# A helical minibinder against pyridoxamine 5'-phosphate oxidase

The starting design is a 74-residue minibinder that lays two helices across the β-strands of pyridoxamine 5'-phosphate oxidase from Micromonosporaceae.

Target sequence: MSISLVEIARTLATGHVLGVVHVNGHRGRLRVRHATPADGAPLLLTRSTGTLAAALVPPPGECDTAVVLSVDGHRPDLPGRLWLSGWAEPLAGEAARAAALEYAAVNPTEDLLGVGRGHALYRVEVGEVRLAFGSSLVELDVDEFRAASPIAFDHSMMG

Starting binder: MAKERLKSLEKFGDEFVDLMLDEFGDEFRELRRRGDDDAERRLKEQIKEQAEETARKMMERYMERYEKRKKKKR

Computed backbone of the complex, before any changes:
């Protein structure tokens, strides 16, 4: 086997496929743009005035919100379904600007210019990584996920 | 005290079981088409076990962070 499960998980986490986030205290599934920079901490990007931003306001006295990010490849060249459970912290000021650069290095979009002015970024502290592949569901090591590299797709075969 | 937050996380974990089962709908349909009842049962058990473990880990991690914040404010 030349491709590891953590590499598949990191590839799903690049943000090339739109994610779905489930937020503690909020009904429904919310689509989300995302990217995972080299440090392995996923970033979520959304409009500041939308439903997701409202759902991600931390509870009183807290600095973050419990979330599950799911990414479904549904294709032979991006197989599997990823779940990242963890804690989404809103970023502001210099931290938001630095994170926008990290996001852009992986998954550039013009909307990053609006961070702090109509768009918001969140950093996810990942607690668990799970990958569904075929009929198997496995938990992967968070530190290995953070250290793994996404697969380069210019050599991938279509199934 | 963190009691209200822990109850919210427990509920979130219960919701997560249902969400994962829904997201595996295609896999369950395929296993049923093949008639592989043992594999279907194992997948359901895996999903429930891992989702419940996720809830436990979220609550545990919350308490670790909460205790660290209390120590820094002493």
């Amino acid at each position: 086997m030349s491709i590891s499960l953590v590499e598949i998980a990191r590839t799903l986490a690049t943000g090339h496929v739109l994610g779905v986030v489930h937020v503690n205290g909020h009904r429904g599934r919310l689509r989300v743009r995302h990217a995972t920079p080299a440090d392995g901490a996923p970033l979520l990007l959304t409009r500041s005035t939308g439903t997701l931003a409202a759902a991600l306001v931390p509870p009183p006295g807290e600095c973050d919100t419990a979330v599950v990010l799911s990414v479904d490849g549904h294709r032979p060249d991006l197989p599997g379904r990823l779940w990242l459970s963890g804690w989404a912290e809103p970023l502001a000021g210099e931290a938001a600007r630095a994170a926008a650069l990290e996001y852009a290095a992986v998954n550039p979009t013009e909307d990053l210019l609006g961070v702090g002015r109509g768009h918001a970024l969140y950093r996810v502290e990942v607690g668990e990584v799970r990958l569904a592949f075929g009929s198997s569901l496995v938990e992967l090591d968070v530190d290995e996920f953070r250290a793994a590299s996404p697969i380069a797709f210019d050599h991938s075969m279509m199934g | 005290m963190a009691k209200e937050r822990l109850k919210s996380l427990e509920k979130f974990g219960d919701e997560f079981v249902d969400l994962m089962l829904d997201e595996f709908g295609d896999e369950f349909r395929e296993l049923r088409r093949r008639g592989d009842d043992d594999a279907e049962r194992r997948l359901k058990e895996q999903i429930k076990e891992q989702a419940e473990e996720t809830a436990r880990k979220m609550m545990e991690r919350y308490m670790e962070r909460y205790e660290k914040r209390k120590k820094k404010k002493r």

On the binder's first helix, Phe12 sits among target His22, Val23, Asn24, Ala66, Val67 and Val68, while binder Phe16, Met20 and Phe24 gather around target Trp83. The second helix covers target Trp87 and reaches target Arg130 and several acidic side chains.

All structures and binding outcomes here are computed predictions, not measurements. Each mutant is made from the best design so far, called the reference, and its changes are kept only if it ranks higher.

## 1. Met58→Ser/Tyr62→Ile

Both second-helix residues lie against target Trp87. Met58 also touches target Ala66 and Ser85, and Tyr62 hydrogen-bonds to target Glu62. The mutant is a large predicted regression from the reference. It cannot be placed reliably on the target, so its contacts are unknown. The smaller side chains probably cover too little of the surface around the tryptophan.

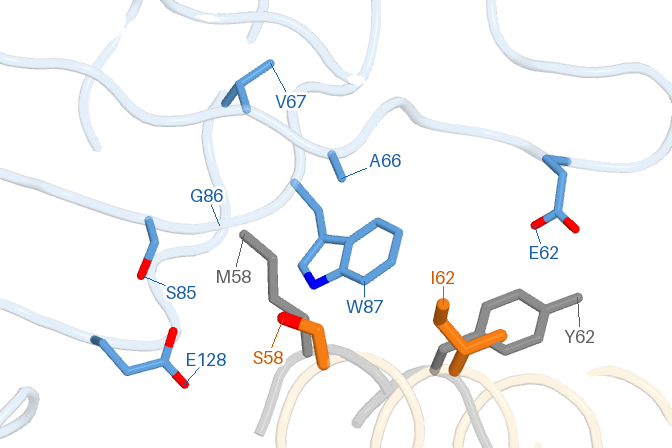
Met58→Ser/Tyr62→Ile laid onto the earlier design's pose, with old side chains gray, new ones orange, and target residues including Glu62, Ala66 and Trp87 blue. The close-ups each come from a single predicted structure, whose polar contacts are dashed; only those that persist from model to model count as bonds in the text.

## 2. Phe12→Asn

Binder Phe12 occupies the patch between target His22 and Val68. The predicted effect of this change is to reduce binding sharply. Asn12 touches only target Asn24, which suggests that a short polar amide cannot replace a ring on this largely nonpolar surface.

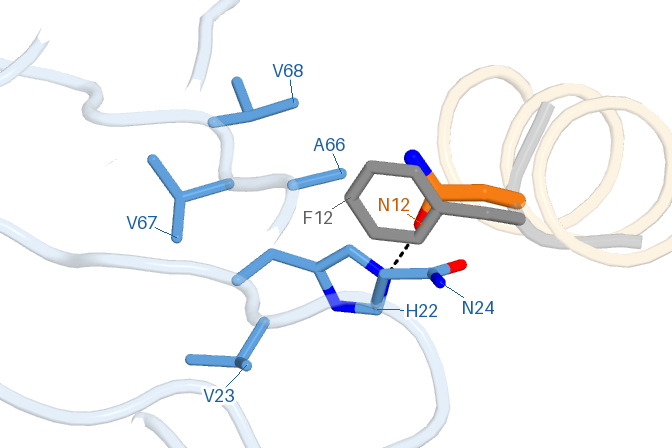
Phe12→Asn among target His22, Asn24, Ala66 and Val68.

## 3. Glu23→Leu/Leu43→Ala

Binder Glu23 forms a salt bridge with target Arg29 and hydrogen-bonds to target His22 and Trp83, while second-helix Leu43 only grazes target Ser135. The mutant complex is likely much looser than the reference. Leu23 rests against target Arg29 and keeps a backbone hydrogen bond to target Arg81, and Ala43 makes no lasting contact. Leucine may suit these polar neighbours poorly, though the alanine could also weaken the binder's own packing.

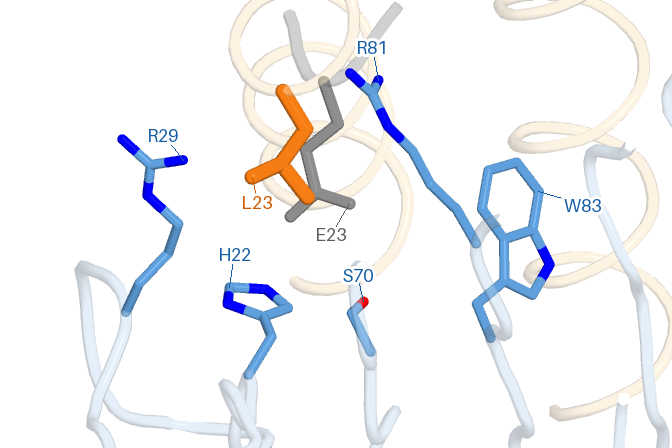
Glu23→Leu near target His22, Arg29, Arg81 and Trp83.

## 4. Gln50→His/Glu53→Gln

On the second helix, Gln50 hydrogen-bonds to target Arg130 and the backbone of target Leu137, and Glu53 lies close to the like-charged target Glu139. The pair is a predicted improvement on the reference, and both changes are carried forward. His50 keeps the glutamine's bonds and also touches target Val138, while Gln53 hydrogen-bonds to target Arg130. Swapping an acid for its amide plausibly relieves repulsion, but the histidine's extra packing may also contribute.

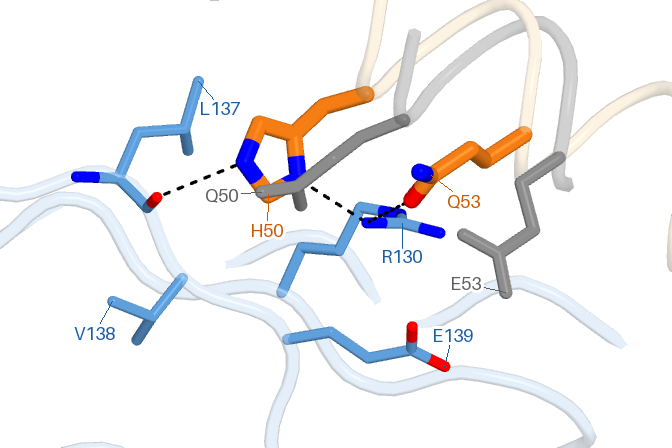
Gln50→His/Glu53→Gln with target Arg130, Leu137, Val138 and Glu139.

## 5. Glu23→Ser

In the new reference, binder Glu23 pairs with target Arg29 and contacts target Trp83. Serine is predicted to improve binding, and it joins the reference. Ser23 retains only the backbone hydrogen bond to target Arg81, while binder Gln46 gains a bond to the backbone of target Leu137. The local contacts do not explain the gain, although a small polar residue may simply fit more easily than glutamate or leucine.

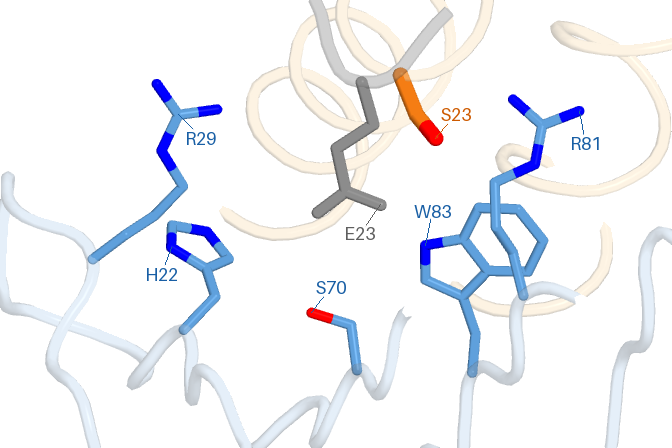
Glu23→Ser near target Arg29, Arg81 and Trp83.

## 6. Tyr62→Ser

The ring of binder Tyr62 rests on target Trp87. With serine there, the complex is likely far looser than the reference. Ser62 scarcely reaches the tryptophan, and binder Arg5 and Ser8 lose hydrogen bonds to target Asn24. A large side chain here may help seat this end of both helices.

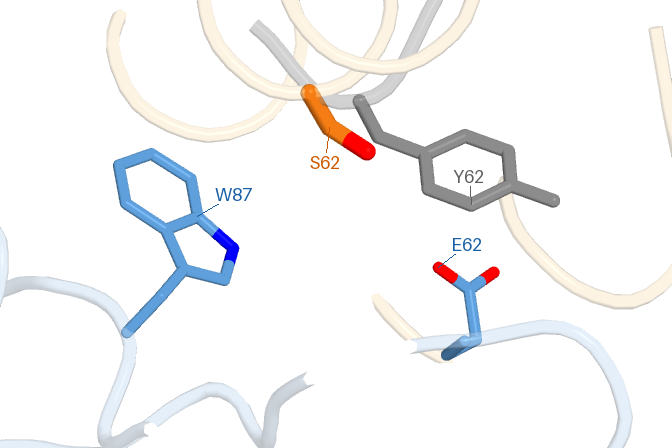
Tyr62→Ser beside target Glu62 and Trp87.

## 7. Arg5→Met/Met58→Phe

Binder Arg5 bonds to target Asn24 and Glu62 and touches target Pro59, while binder Met58 lies over target Ala66, Ser85 and Gly86. The prediction is essentially no change from the reference, which stays. Met5 keeps only the proline contact, and Phe58 extends to target Val68 and Trp87. Added packing may offset the lost polar bonds, or neither change may matter much.

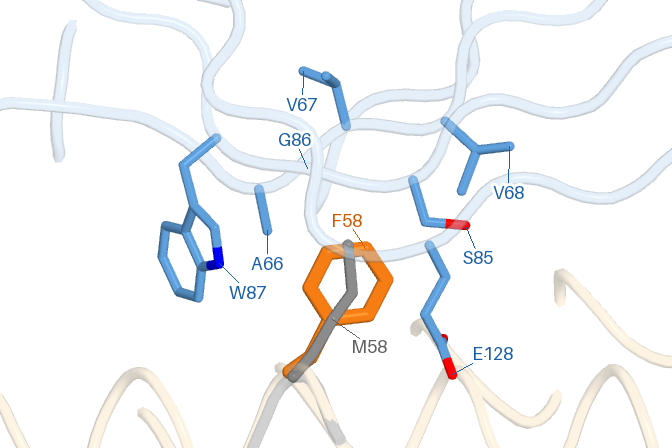
Met58→Phe over target Ala66, Val68, Ser85 and Trp87.

## 8. Phe12→Tyr

This change adds a hydroxyl to the binder ring lying on target residues 22–24 and 66–68. Its computed effect is a large reduction in binding. Tyr12 hydrogen-bonds to the backbone of target Val68 but loses target His22, Val23 and Ala66. Accommodating the hydroxyl apparently shifts the ring, costing more in packing than the bond returns.

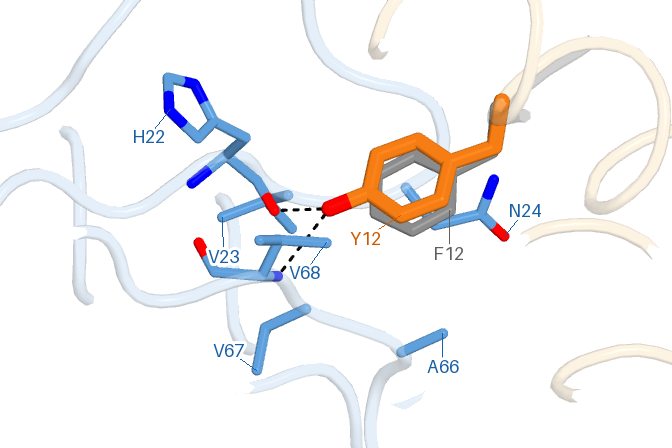
Phe12→Tyr among target His22, Val23, Ala66 and Val68.

## 9. Glu15→Leu

First-helix Glu15 lies against target His22 and hydrogen-bonds to it. The complex bearing leucine is expected to be much looser than the reference. Leu15 leaves the histidine and only brushes target Arg27. The likely cost is the hydrogen bond, which a hydrocarbon side chain cannot make.

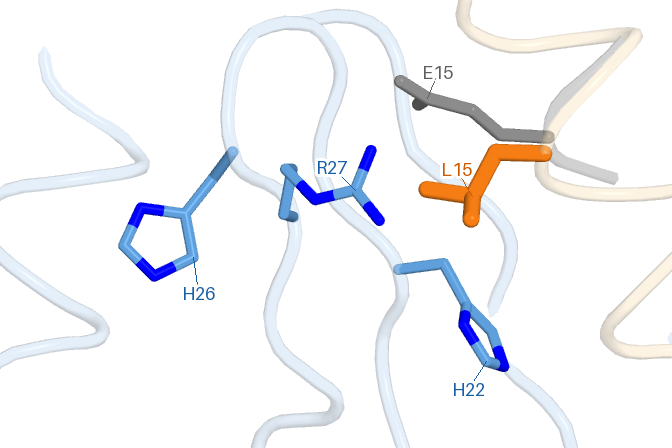
Glu15→Leu with target His22, His26 and Arg27.

## 10. Arg61→Tyr

Second-helix Arg61 forms a salt bridge with target Glu125. Tyrosine is a predicted regression from the reference. Tyr61 hydrogen-bonds to the same glutamate and leans on target Trp87, but these neutral contacts seem not to replace a positive charge on this acidic part of the target.

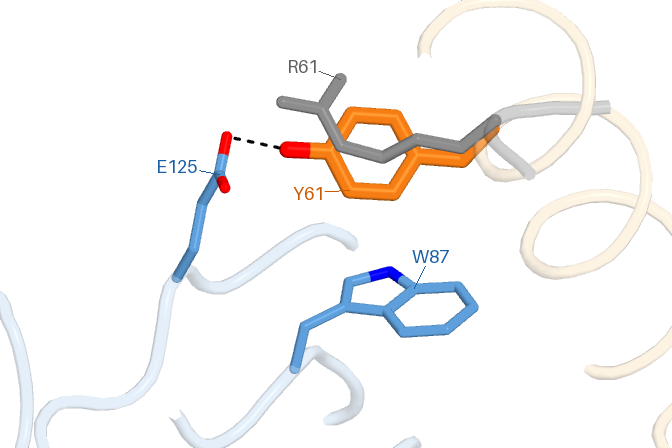
Arg61→Tyr beside target Trp87 and Glu125.

## 11. Glu15→Pro

Proline replaces the binder glutamate that hydrogen-bonds to target His22. The modelled result is greatly reduced binding. Pro15 still touches the histidine but, like leucine, cannot bond to it through its side chain. Proline also lacks a backbone amide hydrogen and may distort the helix, which would fit the loss of bonds from binder Arg5 and Ser8 to target Asn24.

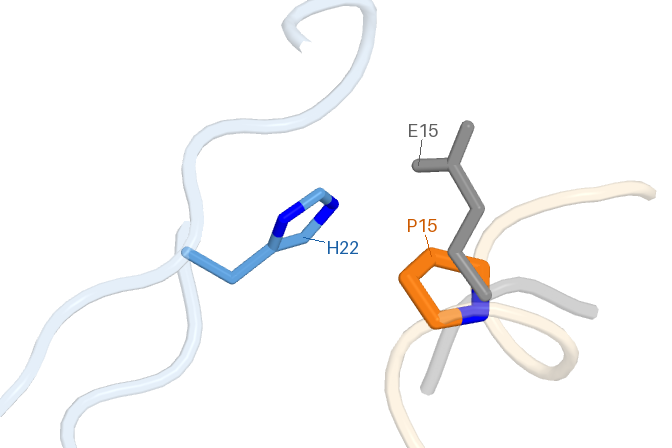
Glu15→Pro beside target His22.

## 12. Phe12→Trp/Leu19→Val

Binder Phe12 fills the patch around target Val23 and Val67, and binder Leu19, two turns along, touches target His22 and Arg29. This complex is likely far looser than the reference. Trp12 keeps most of the patch but loses target Val23, Val19 no longer reaches target Arg29, and binder Glu15 loses its bond to target His22. The indole may be too bulky, though its effect cannot be separated from the valine's.

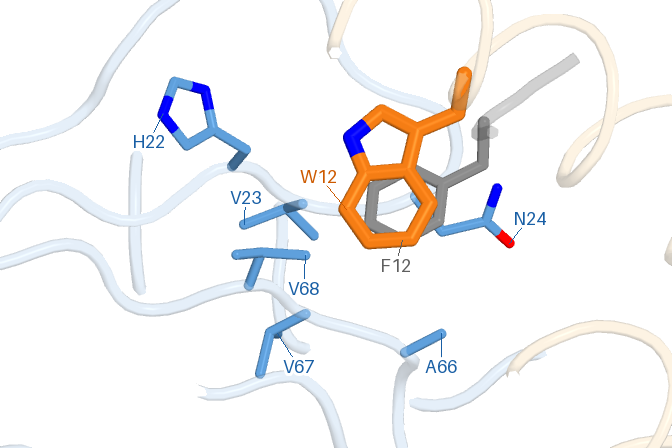
Phe12→Trp among target His22, Val23, Val67 and Val68.

## 13. Phe24→Tyr/Tyr62→Met

Binder Phe24 nestles against target Arg81, Trp83, Ala132 and Leu137, and binder Tyr62 against target Trp87. The pair is a steep predicted regression from the reference. Tyr24 retains only target Trp83, whereas Met62 still touches target Trp87. This points to a hydroxyl being poorly tolerated near the target's alanine and leucine, although losing the ring at binder position 62 may also matter.

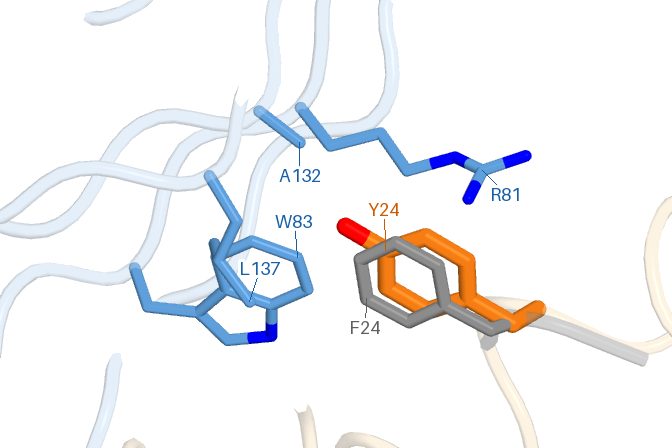
Phe24→Tyr with target Arg81, Trp83, Ala132 and Leu137.

## 14. Gln53→Trp/Arg65→Phe

In the current reference, binder Gln53 only skims target Arg130 and Glu139, while binder Arg65 pairs with target Asp64 and lies on target Trp87. Together the changes are predicted to reduce binding greatly. Trp53 contacts target Glu128 and Glu139, Phe65 moves to target Cys63, and binder Lys57 loses its salt bridge to target Glu139. Aromatic bulk is probably a poor substitute for charge pairing beside these acids.

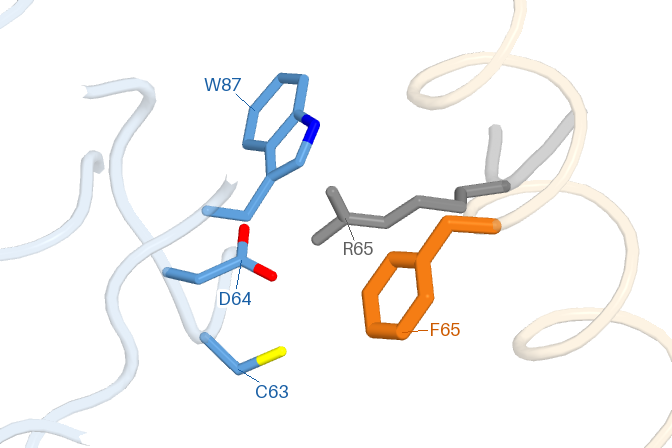
Arg65→Phe near target Cys63, Asp64 and Trp87.

## 15. Ser8→Asn/Arg65→His

Binder Ser8 holds target Asn24 through both backbone and side chain, and binder Arg65 forms a salt bridge with target Asp64. The mutant complex is expected to be much looser than the reference. Asn8 hardly meets target Asn24, while His65 stays on target Trp87 and makes only a hydrogen bond to the aspartate. Each change appears to weaken a polar link, so either could be responsible.

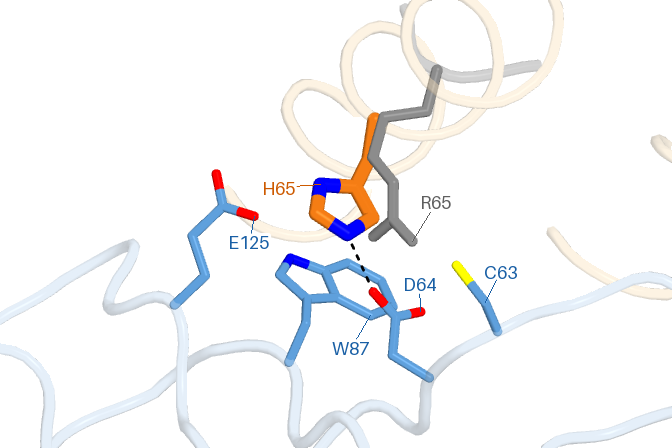
Arg65→His near target Asp64, Trp87 and Glu125.

## 16. Phe16→Leu

First-helix Phe16 sits against target Val68 and Trp83. Leucine is a predicted improvement on the reference and is carried forward. Leu16 keeps both partners, and the differences lie elsewhere. Binder Ser23, Glu27 and Leu43 gain contacts with target Trp83, Gly134 and Ser135 respectively, while binder Phe24 leaves target Arg81 and Trp83. A smaller hydrophobic side chain may let this end of the binder settle more comfortably.

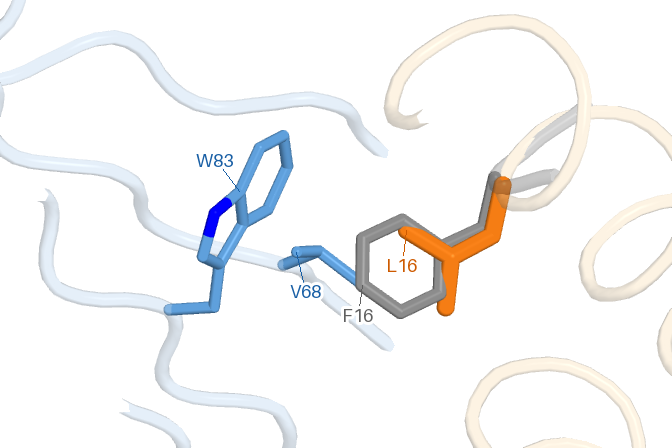
Phe16→Leu against target Val68 and Trp83.

## 17. Asp22→Glu/Tyr62→Phe

Binder Asp22 has no persistent partner on the target, and binder Tyr62 now rests on target Glu62. The changes do essentially nothing to predicted binding and are not kept. Glu22 reaches target Arg29 to form a salt bridge, perhaps too exposed to add much. Phe62 preserves the tyrosine's contact, suggesting that the ring matters more than its hydroxyl.

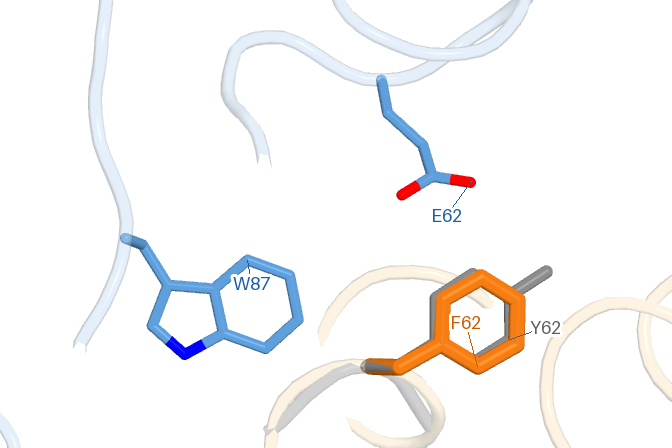
Tyr62→Phe beside target Glu62 and Trp87.

## 18. Phe12→Met/Lys57→Val

Binder Phe12 spans target residues 22–24 and 66–68, and binder Lys57 lies along target Glu128. The complex is likely about as tight as the reference, which stays. Met12 covers the same patch except for target Val68, and Val57 touches target Trp87 and Glu128. Flexible, nonpolar methionine seems to fit where asparagine and tyrosine do not, though compensation from the valine is possible.

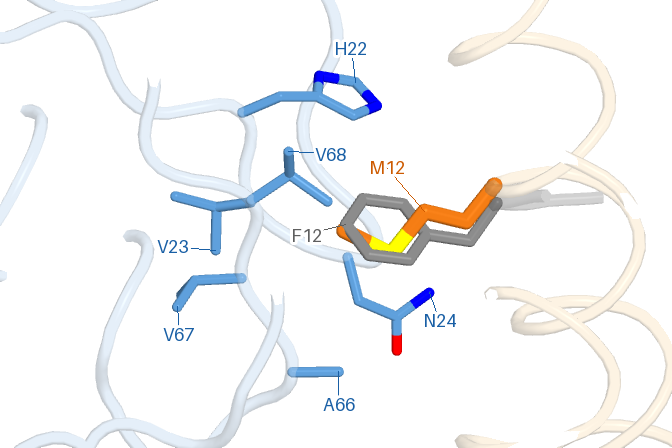
Phe12→Met among target His22, Val23, Ala66 and Val68.

## The best design

The best design carries Phe16→Leu/Glu23→Ser/Gln50→His/Glu53→Gln. It is predicted to bind far better than the start, and its interface is modelled with confidence.

Final binder: MAKERLKSLEKFGDELVDLMLDSFGDEFRELRRRGDDDAERRLKEQIKEHAEQTARKMMERYMERYEKRKKKKR

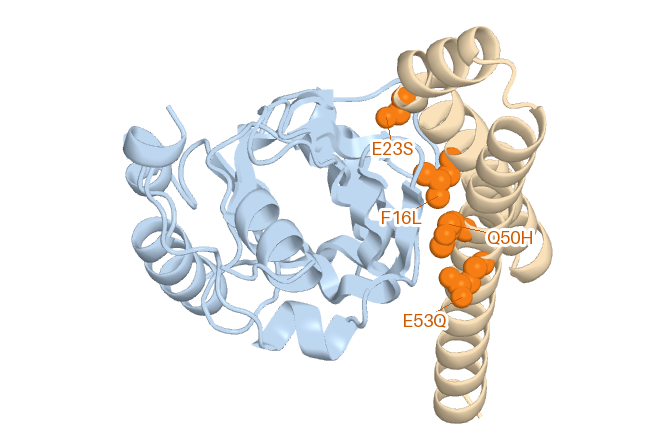
The whole final complex, with the target pale blue, the binder pale orange and the side chains that differ from the start as orange spheres.

## What this target wants from a binder

On the binder's first helix, the predictions favor a nonpolar stripe of well-matched sizes. Position 12 takes phenylalanine, or possibly methionine, and leucine is preferred to phenylalanine at 16, against target Val68 and Trp83. Binder Met20 and Phe24 continue the stripe to target Leu137. Polar residues border it, with binder Ser8 at target Asn24, binder Glu15 at target His22, and a small serine at position 23.

On the second helix, they favor the hydrogen-bonding pair His50 and Gln53 near target Arg130, a sizeable nonpolar residue at 58 and an aromatic ring at 62. Arginine at 61, and probably at 65, complements target Asp64 and Glu125.

The predictions argue against polar residues at binder position 12, giving up the hydrogen bond at 15, and shrinking 62 to serine. Less certainly, because the evidence comes from paired changes, they disfavor tryptophan at 12, a hydroxyl at 24, an acid facing target Glu139, and aromatic residues at 53 and 65.